User: The target is the nitrate reductase delta subunit from Slackia.

Target sequence: MNTPAVFSVASKCFVDLGEQDYEELVSPEVWNAFLAEIAHAESGVLAERLAARELAAIENPPSFEEHGRFCRCHFTGGLPESAMPVESLYRPWRESGAANTGQRGMYRSESALYMESLIDRLGMTVPQGYEAWPDHLALELDLLAVLLRSGCAQDARSFALERFGWLADYRQKLLRLADPQKDFYLALVDVLIDAVEVAKGSDAACGAEQ

Starting minibinder sequence: MSLEEKGDKLFFLLLRFKGVTDDTPDEVEVRVIGDDGYDAILRVKKVNGKWIILSLKLVPSEEKR

Predicted complex (target, then binder):
């Protein structure tokens, strides 16, 4: 069972944090505990499934300056070379009265409306600058961690089932970047794909009955 | 040392909790009324200048009669 802390740590890695917060996050005290926790995931093989370059990258998080640069280049623009971690960008837009087209949305989609509504219902708001992206990966992971910490297992399972199916498409966006710092974030996404499968309650040992 | 033991450093909330100010006690329970028949009961704690959520519970909205 992945702890809520795995999702909380990963969430912060997709945000342009202040220096003190980032240095604490990647300090040996915290980061080694994170690495130990992902090796202890219920699947027992998360670290073993990473490519060698991803494993090396996740063991050596970027400096504050490199993380900030990567965020500004890839996580804050809508440019073609950007890899915005926002669910709406990877979900088909549904047209009223039309057959399913598979068309990808460039506007706020169902996921953005869902997250905006849920965040507001829980008495929260997005951080400054994130008003257009309530379905940002960092915010979705932050909320998943809250649900898990609160013992809301059924709600966490439902949320994980509904909100993270786009990660494989996001992974492909990251993979196509020419930026060598991408390997750190690729490794995190691969960890998250596996960790979310555990949070969904997937059981590889049986045909899980409902 | 486990990751859970470092929780106060790791569980700071990116999402902002709207119901508290600098004058709010360091630990408080708040009820957020929902329009869909459910309310959220949140226990929140301020740690190192950041608010963390200790627990979240969804309850049916109070019926009055």
């Amino acid at each position: 069972m992945n702890t809520p802390a795995v999702f909380s740590v990963a969430s912060k890695c997709f945000v342009d944090l202040g220096e003190q917060d980032y240095e604490e996050l990647v300090s040996p005290e915290v980061w080694n505990a994170f690495l130990a926790e992902i090796a202890h995931a219920e699947s027992g093989v998360l670290a073993e499934r990473l490519a060698a370059r991803e494993l090396a990258a996740i063991e050596n998080p970027p400096s504050f300056e490199e993380h900030g640069r990567f965020c500004r280049c890839h996580f804050t623009g809508g440019l073609p070379e950007s890899a915005m971690p926002v669910e709406s960008l990877y979900r088909p837009w549904r047209e009223s009265g039309a057959a399913n087209t598979g068309q990808r949305g460039m506007y706020r989609s169902e996921s953005a409306l869902y997250m905006e509504s849920l965040i507001d219902r829980l008495g929260m708001t997005v951080p400054q600058g994130y008003e257009a992206w309530p379905d940002h990966l960092a915010l979705e992971l932050d909320l998943l961690a809250v649900l898990l910490r609160s013992g809301c297992a059924q709600d966490a399972r439902s949320f994980a089932l509904e909100r993270f199916g786009w990660l494989a498409d996001y992974r492909q966006k990251l993979l196509r970047l020419a930026d060598p710092q991408k390997d750190f974030y690729l490794a995190l996404v691969d960890v998250l794909i596996d960790a979310v499968e555990v949070a969904k309650g997937s059981d590889a040992a049986c045909g899980a009955e409902q | 040392m486990s990751l859970e033991e470092k929780g106060d450093k790791l569980f700071f909330l990116l999402l902002r909790f709207k119901g508290v100010t600098d004058d709010t006690p360091d630990e408080v329970e708040v009820r957020v009324i929902g329009d869909d028949g459910y309310d959220a009961i949140l226990r929140v704690k301020k740690v190192n200048g950041k608010w963390i959520i200790l627990s979240l519970k969804l309850v049916p909205s109070e019926e009055k009669r």

Advisor: All structures and binding effects discussed here are inferred by computation, not observed in experiments.

User: What happens in the first trial, with the binder mutations K6L/F11Y?

Advisor: Predicted affinity falls sharply, so the starting sequence remains the working design. Both positions lie in the binder's helix, where K6 forms a salt bridge with target E29 and F11 rests against target P4, A5, S8 and R149. The variant has no reliable bound model, and the two effects cannot be separated.

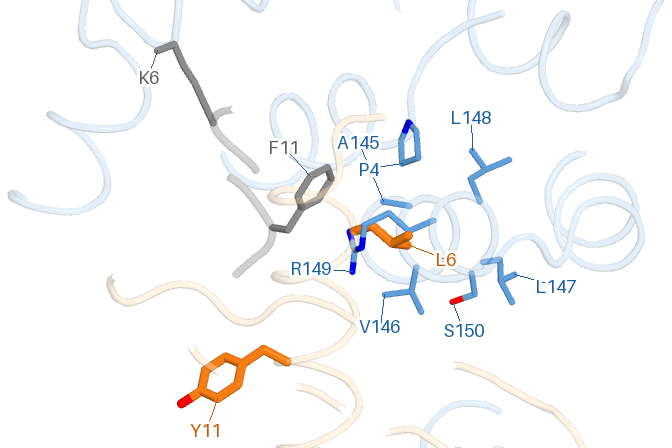
K6L/F11Y overlaid on the earlier pose near target P4 and R149, with old side chains gray, new ones orange and target residues blue. Each close-up shows one of several predicted models, with close polar atoms joined by dashes; some don't hold up in repeat predictions, and the text doesn't count them.

User: What about K6L/F12Y?

Advisor: This pair is predicted to be very damaging. Binder F12, in the loop after the helix, touches target K12 and hydrogen-bonds to it through the backbone. Tyrosine adds a hydroxyl there, while leucine removes the charge at position 6, but their new contacts are too uncertain to describe.

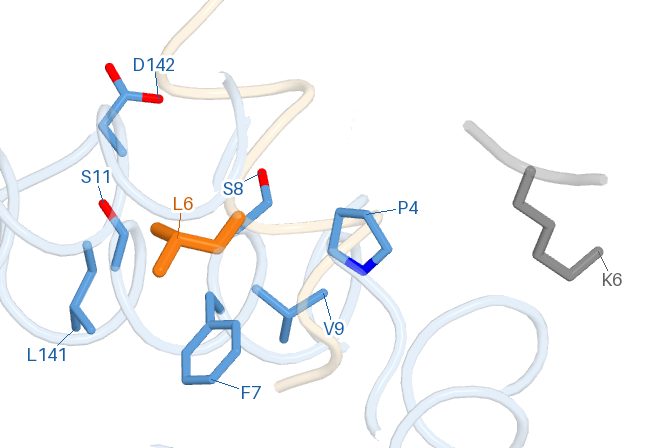
K6L overlaid on the earlier pose, with target S8, V9 and D142.

User: How does L3Y/F11D fare?

Advisor: Computed binding goes down. Binder L3 sits among target A5, A33, F34 and E37. Tyrosine might crowd that patch, and aspartate at binder position 11 trades a broad ring for a small charged group. Without a dependable pose, both explanations are guesses.

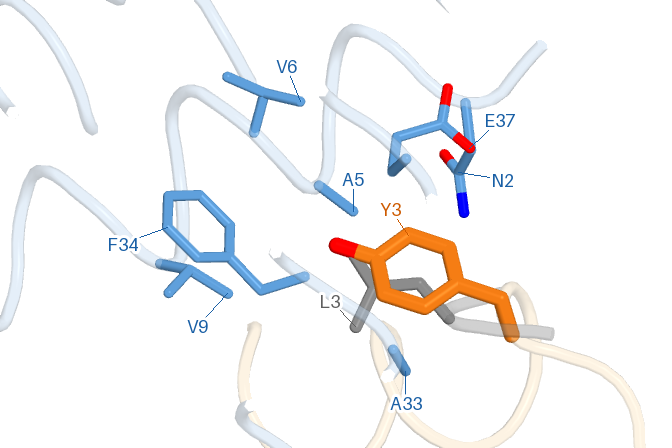
L3Y with target A5, A33, F34 and E37.

User: And D36A/S55H?

Advisor: It is predicted to diminish binding. Binder D36 forms a salt bridge from a loop to target R121, which alanine only grazes. On the binder's third strand, H55 gains packing and a hydrogen bond to the backbone of target S150. The lost charge pair may outweigh those gains.

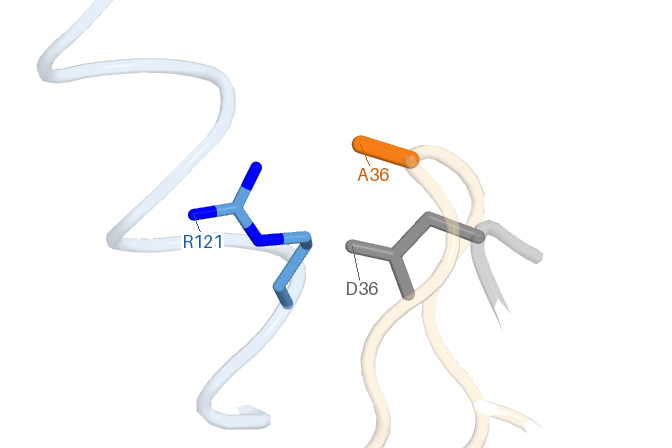
D36A beside target R121.

User: What does F11Q/F12E do?

Advisor: Predicted affinity falls steeply. Neighboring aromatic residues of the binder become polar, plausibly removing packing against the target helix from P4 to K12. Glutamate could in principle pair with that lysine, but the variant cannot be placed with any confidence.

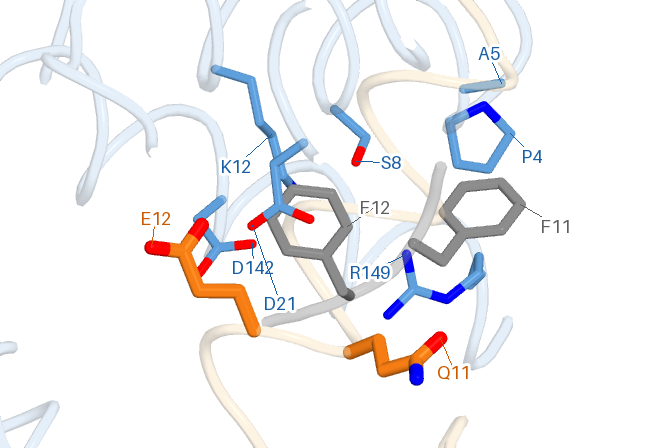
F11Q/F12E superimposed on the earlier pose, with target P4, S8, K12 and R149.

User: What if the trial is F11Y/L15Y?

Advisor: Computed binding goes down a long way. Binder L15 nestles among target I119, M124 and L139 while its backbone hydrogen-bonds to target D142. Tyrosine may be too bulky for this hydrophobic site, although no trustworthy pose shows a clash, and position 11 changes too.

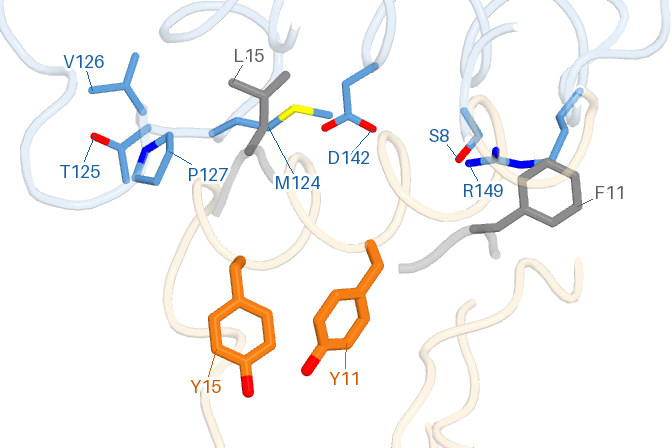
F11Y/L15Y laid over the earlier pose, with target S8, M124, D142 and R149.

User: How about R16I/F17H?

Advisor: These mutations are predicted to diminish binding greatly. In the binder's loop, R16 makes a backbone-to-backbone hydrogen bond with target T125 and leans on P127, while F17 only brushes target L122, G123 and M124. The substitutions might disturb the loop's shape, but the new arrangement is unresolved.

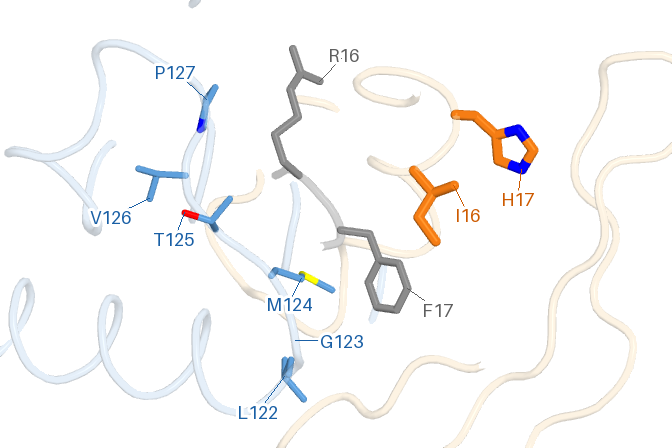
R16I/F17H overlaid on the earlier pose, along target L122 to P127.

User: What comes of F11V/S55E?

Advisor: The pair is predicted to be damaging, leaving the starting sequence as the working design. Valine offers less surface than binder F11 and is less suited to a helix, while glutamate adds charge where binder S55 skims target S150. Either could matter, as the variant's placement is uncertain.

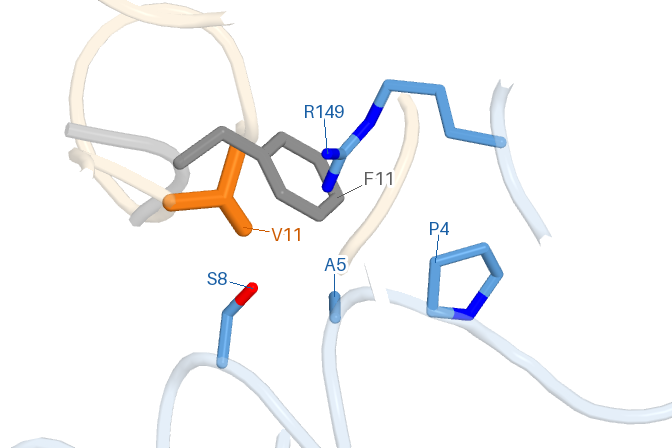
F11V with target P4, A5, S8 and R149.

User: And F11Y/A40V?

Advisor: Predicted affinity rises, and this becomes the working design. Binder Y11 keeps the ring's contacts and adds a hydrogen bond to the backbone of target A5. On the binder's second strand, V40 packs against target L122, which alanine hardly reaches, though binder V32 loses its contact there. Either mutation could supply the gain, and the earlier losses with F11Y may owe more to its partners.

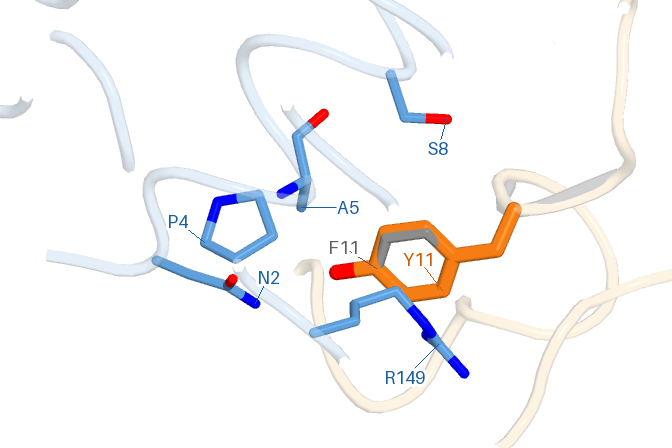
F11Y among target P4, A5, S8 and R149.

User: What does F17V do alone?

Advisor: It is predicted to boost binding and is carried forward. Binder F17 only grazes target G123 in the working design, and valine lightly touches G123 and M124. Binder K50 also loses its packing against target D21, so the contacts do not explain the gain.

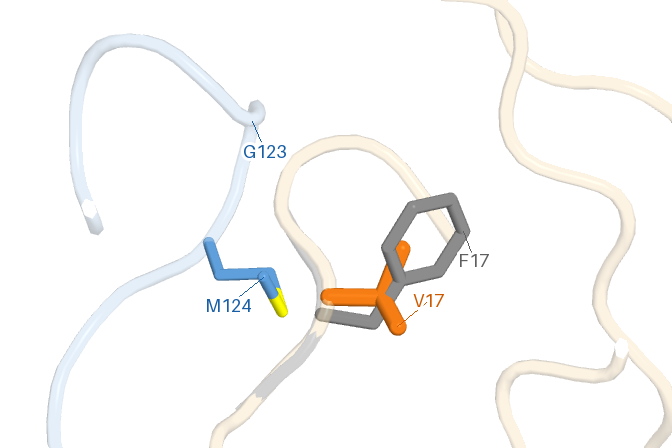
F17V near target G123 and M124.

User: How does K9N/L13N compare?

Advisor: Computed binding goes up, and both mutations join the working design. In the binder's loop, position 13 exchanges packing against target M124 for a hydrogen bond to D142, a carboxylate well suited to asparagine's amide. That may outweigh the losses in the binder's helix, where N9 gives up lysine's salt bridge to target E29 and most of its contact with E24. Binder Y11 also loses its hydrogen bond to target A5.

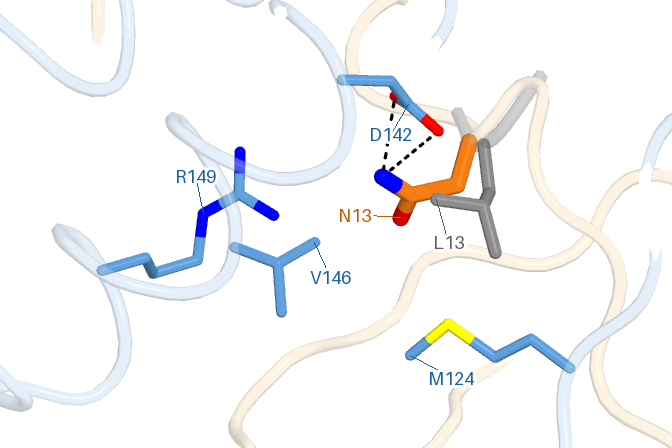
L13N with target M124, D142, V146 and R149.

User: What about K6A/L14A?

Advisor: Predicted affinity falls drastically, so neither is kept. Binder L14 fits against target S11, V15 and A138, with its backbone bonded to D142, whereas A14 holds no stable contact. Binder position 6 moves from target E29 to V30 and makes a backbone hydrogen bond to K12. Losing the leucine anchor may let the binder shift.

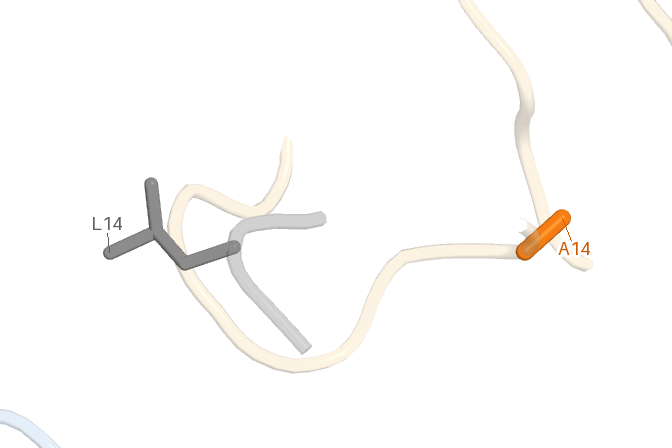
L14A with the old binder laid onto the new pose and no target residue near enough to draw.

User: What is the result of L10M/V17L?

Advisor: The pair is predicted to be tolerated, with no clear gain, and the working design stays. In the binder's helix, M10 retains leucine's contacts with target K12, L25 and V30, adding E24 and a backbone hydrogen bond to S8. Binder L17 remains as peripheral as valine. Both swaps preserve hydrophobic character, which may be why little changes.

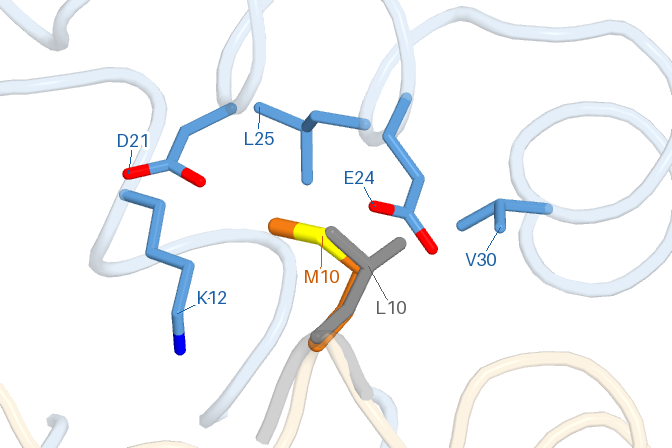
L10M with target K12, E24, L25 and V30.

User: And K6N/L54Q?

Advisor: Computed binding stays about level, and neither is adopted. Binder N6 loses lysine's contact with target E29, while position 54 on the third strand only skims target R149 and S150 with either side chain. The lysine contact seems to contribute little in this design.

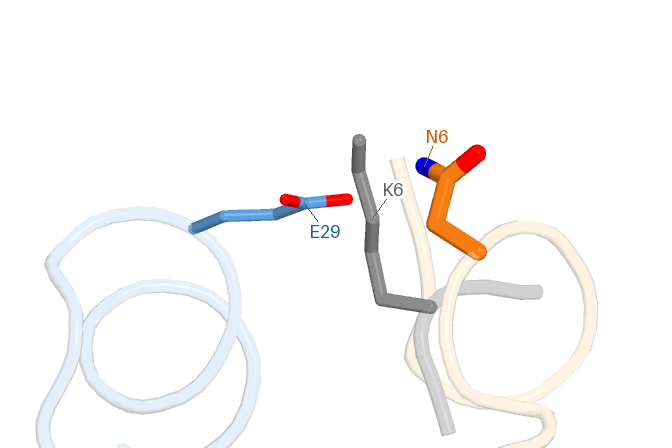
K6N near target E29.

User: What is the effect of L15M/K18S?

Advisor: These mutations are predicted to be severely damaging, and the working design is unchanged. Binder L15 is surrounded by target I119, M124, L139, D142 and L143. Further along the loop, binder K18 forms a salt bridge with target D120 and a backbone-to-backbone hydrogen bond with G123. Serine cannot supply that charge pair, and flexible methionine may fit the pocket less snugly than leucine. With no reliable pose for the variant, either mutation could be responsible.

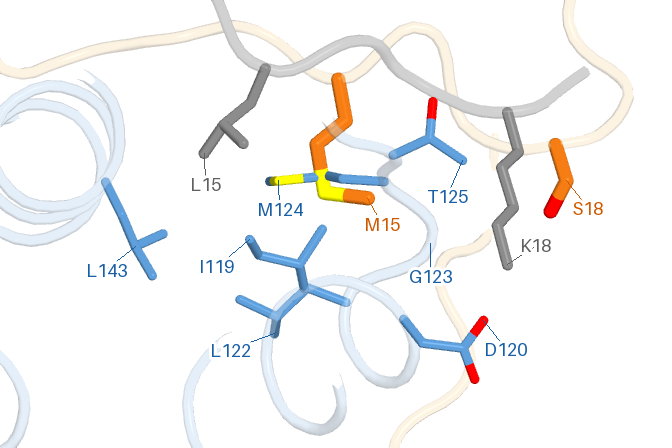
L15M/K18S overlaid on the earlier pose, with target I119, D120, G123, M124 and L143.

User: How does M1L/K6Y turn out?

Advisor: Predicted affinity is essentially unchanged, so the working design stands. The binder's first residue scarcely meets target A33 before or after. Binder Y6 keeps contact with target E29 and extends to V30, without an evident net benefit.

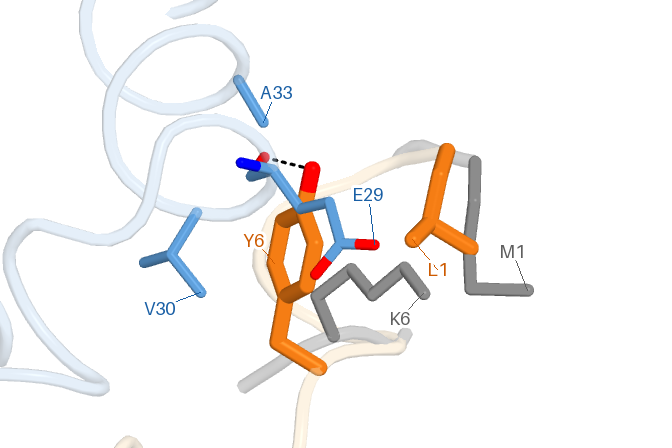
M1L/K6Y with target E29, V30 and A33.

User: What happens with K6L/N9K?

Advisor: This combination is predicted to be advantageous and becomes the working design. Binder L6 leaves target E29 for V30 and A33, a nonpolar patch that suits leucine. The restored binder K9 lies against target E24 and V30, and binder Y11 regains packing against target P4 and R149. Neither mutation is isolated, and since K6L also appears in two heavy losses, its value probably depends on the surrounding sequence.

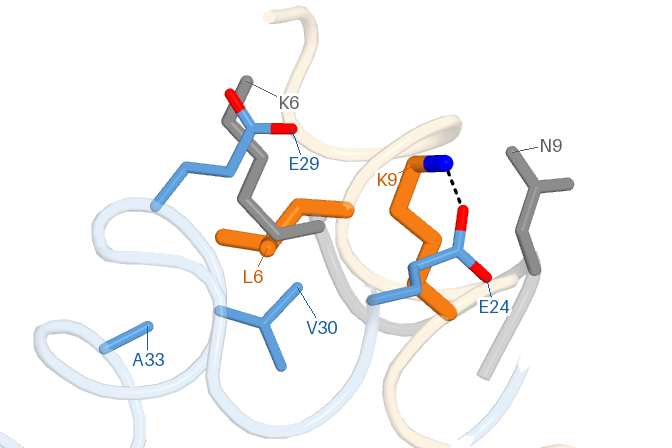
K6L/N9K with target E24, E29, V30 and A33.

User: What does V32T/W51Q do?

Advisor: Computed binding goes up, and both are kept. On the binder's first strand, T32 touches target G123 just as valine does, while position 51 on the third strand has no lasting target contact in either form. Binder L10 gains contact with target A33, but the contacts offer no clear explanation.

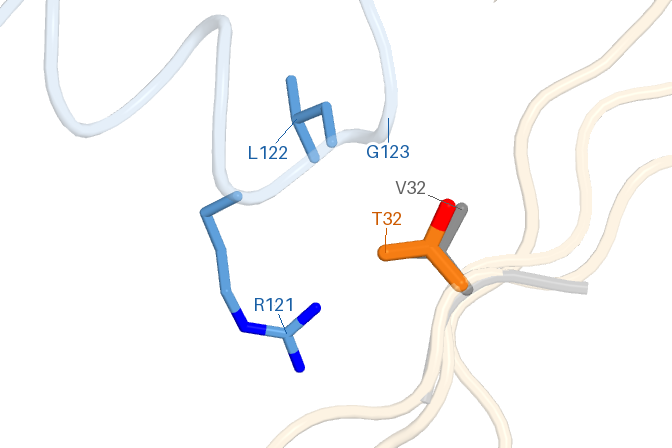
V32T with target R121, L122 and G123.

User: Which design ranks highest overall?

Advisor: The working design from that last trial does, with predicted binding far above that of the starting sequence and a confidently modelled interface. It differs from the start by K6L/F11Y/L13N/F17V/V32T/A40V/W51Q.

Final minibinder sequence: MSLEELGDKLYFNLLRVKGVTDDTPDEVEVRTIGDDGYDVILRVKKVNGKQIILSLKLVPSEEKR

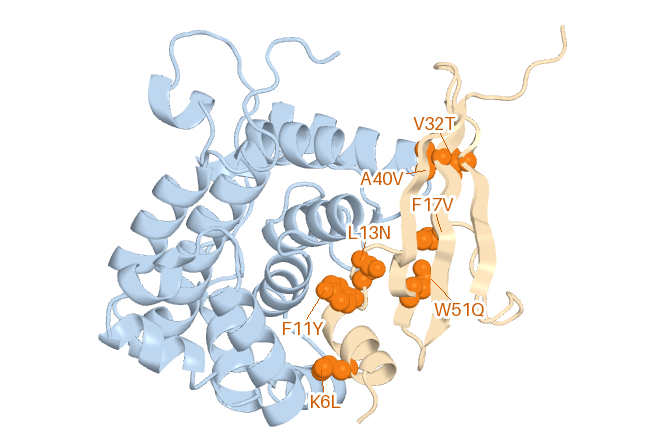
The whole final complex, with the target pale blue, the binder pale orange and the side chains that differ from the start as orange spheres.

User: What does this target want from a binder?

Advisor: The predictions favor a loop that combines hydrophobic anchors with hydrogen bonds to target D142. Binder L14 rests against target V15 and A138, and binder L15 against I119, M124 and L143. Both bond to D142 through the backbone, and the amide of binder N13 joins them. Further along, binder R16 and K18 pair with the target backbone at T125 and G123. At the peripheral binder position 17, valine is preferred to phenylalanine, the only preference that rests on a mutation made alone.

In the binder's helix, the favored combination has leucines at 6 and 10 facing target V30 and A33, and an aromatic ring at 11 against target P4, A5 and R149, with binder F12 next to target K12. On the strands, binder V40, I53 and L56 offer aliphatic surface to target L122 and V146. Complementary charges complete the interface, pairing binder K9, K18, D36 and K50 with target E24, D120, R121 and D21, respectively.

The predictions disfavor variants that shrink binder L14, replace L15 or R16, give up the ring at 11, alter F12, or remove the charge at 18 or 36. Each of those changes comes with a second mutation, so they are cautions rather than firm rules for single positions.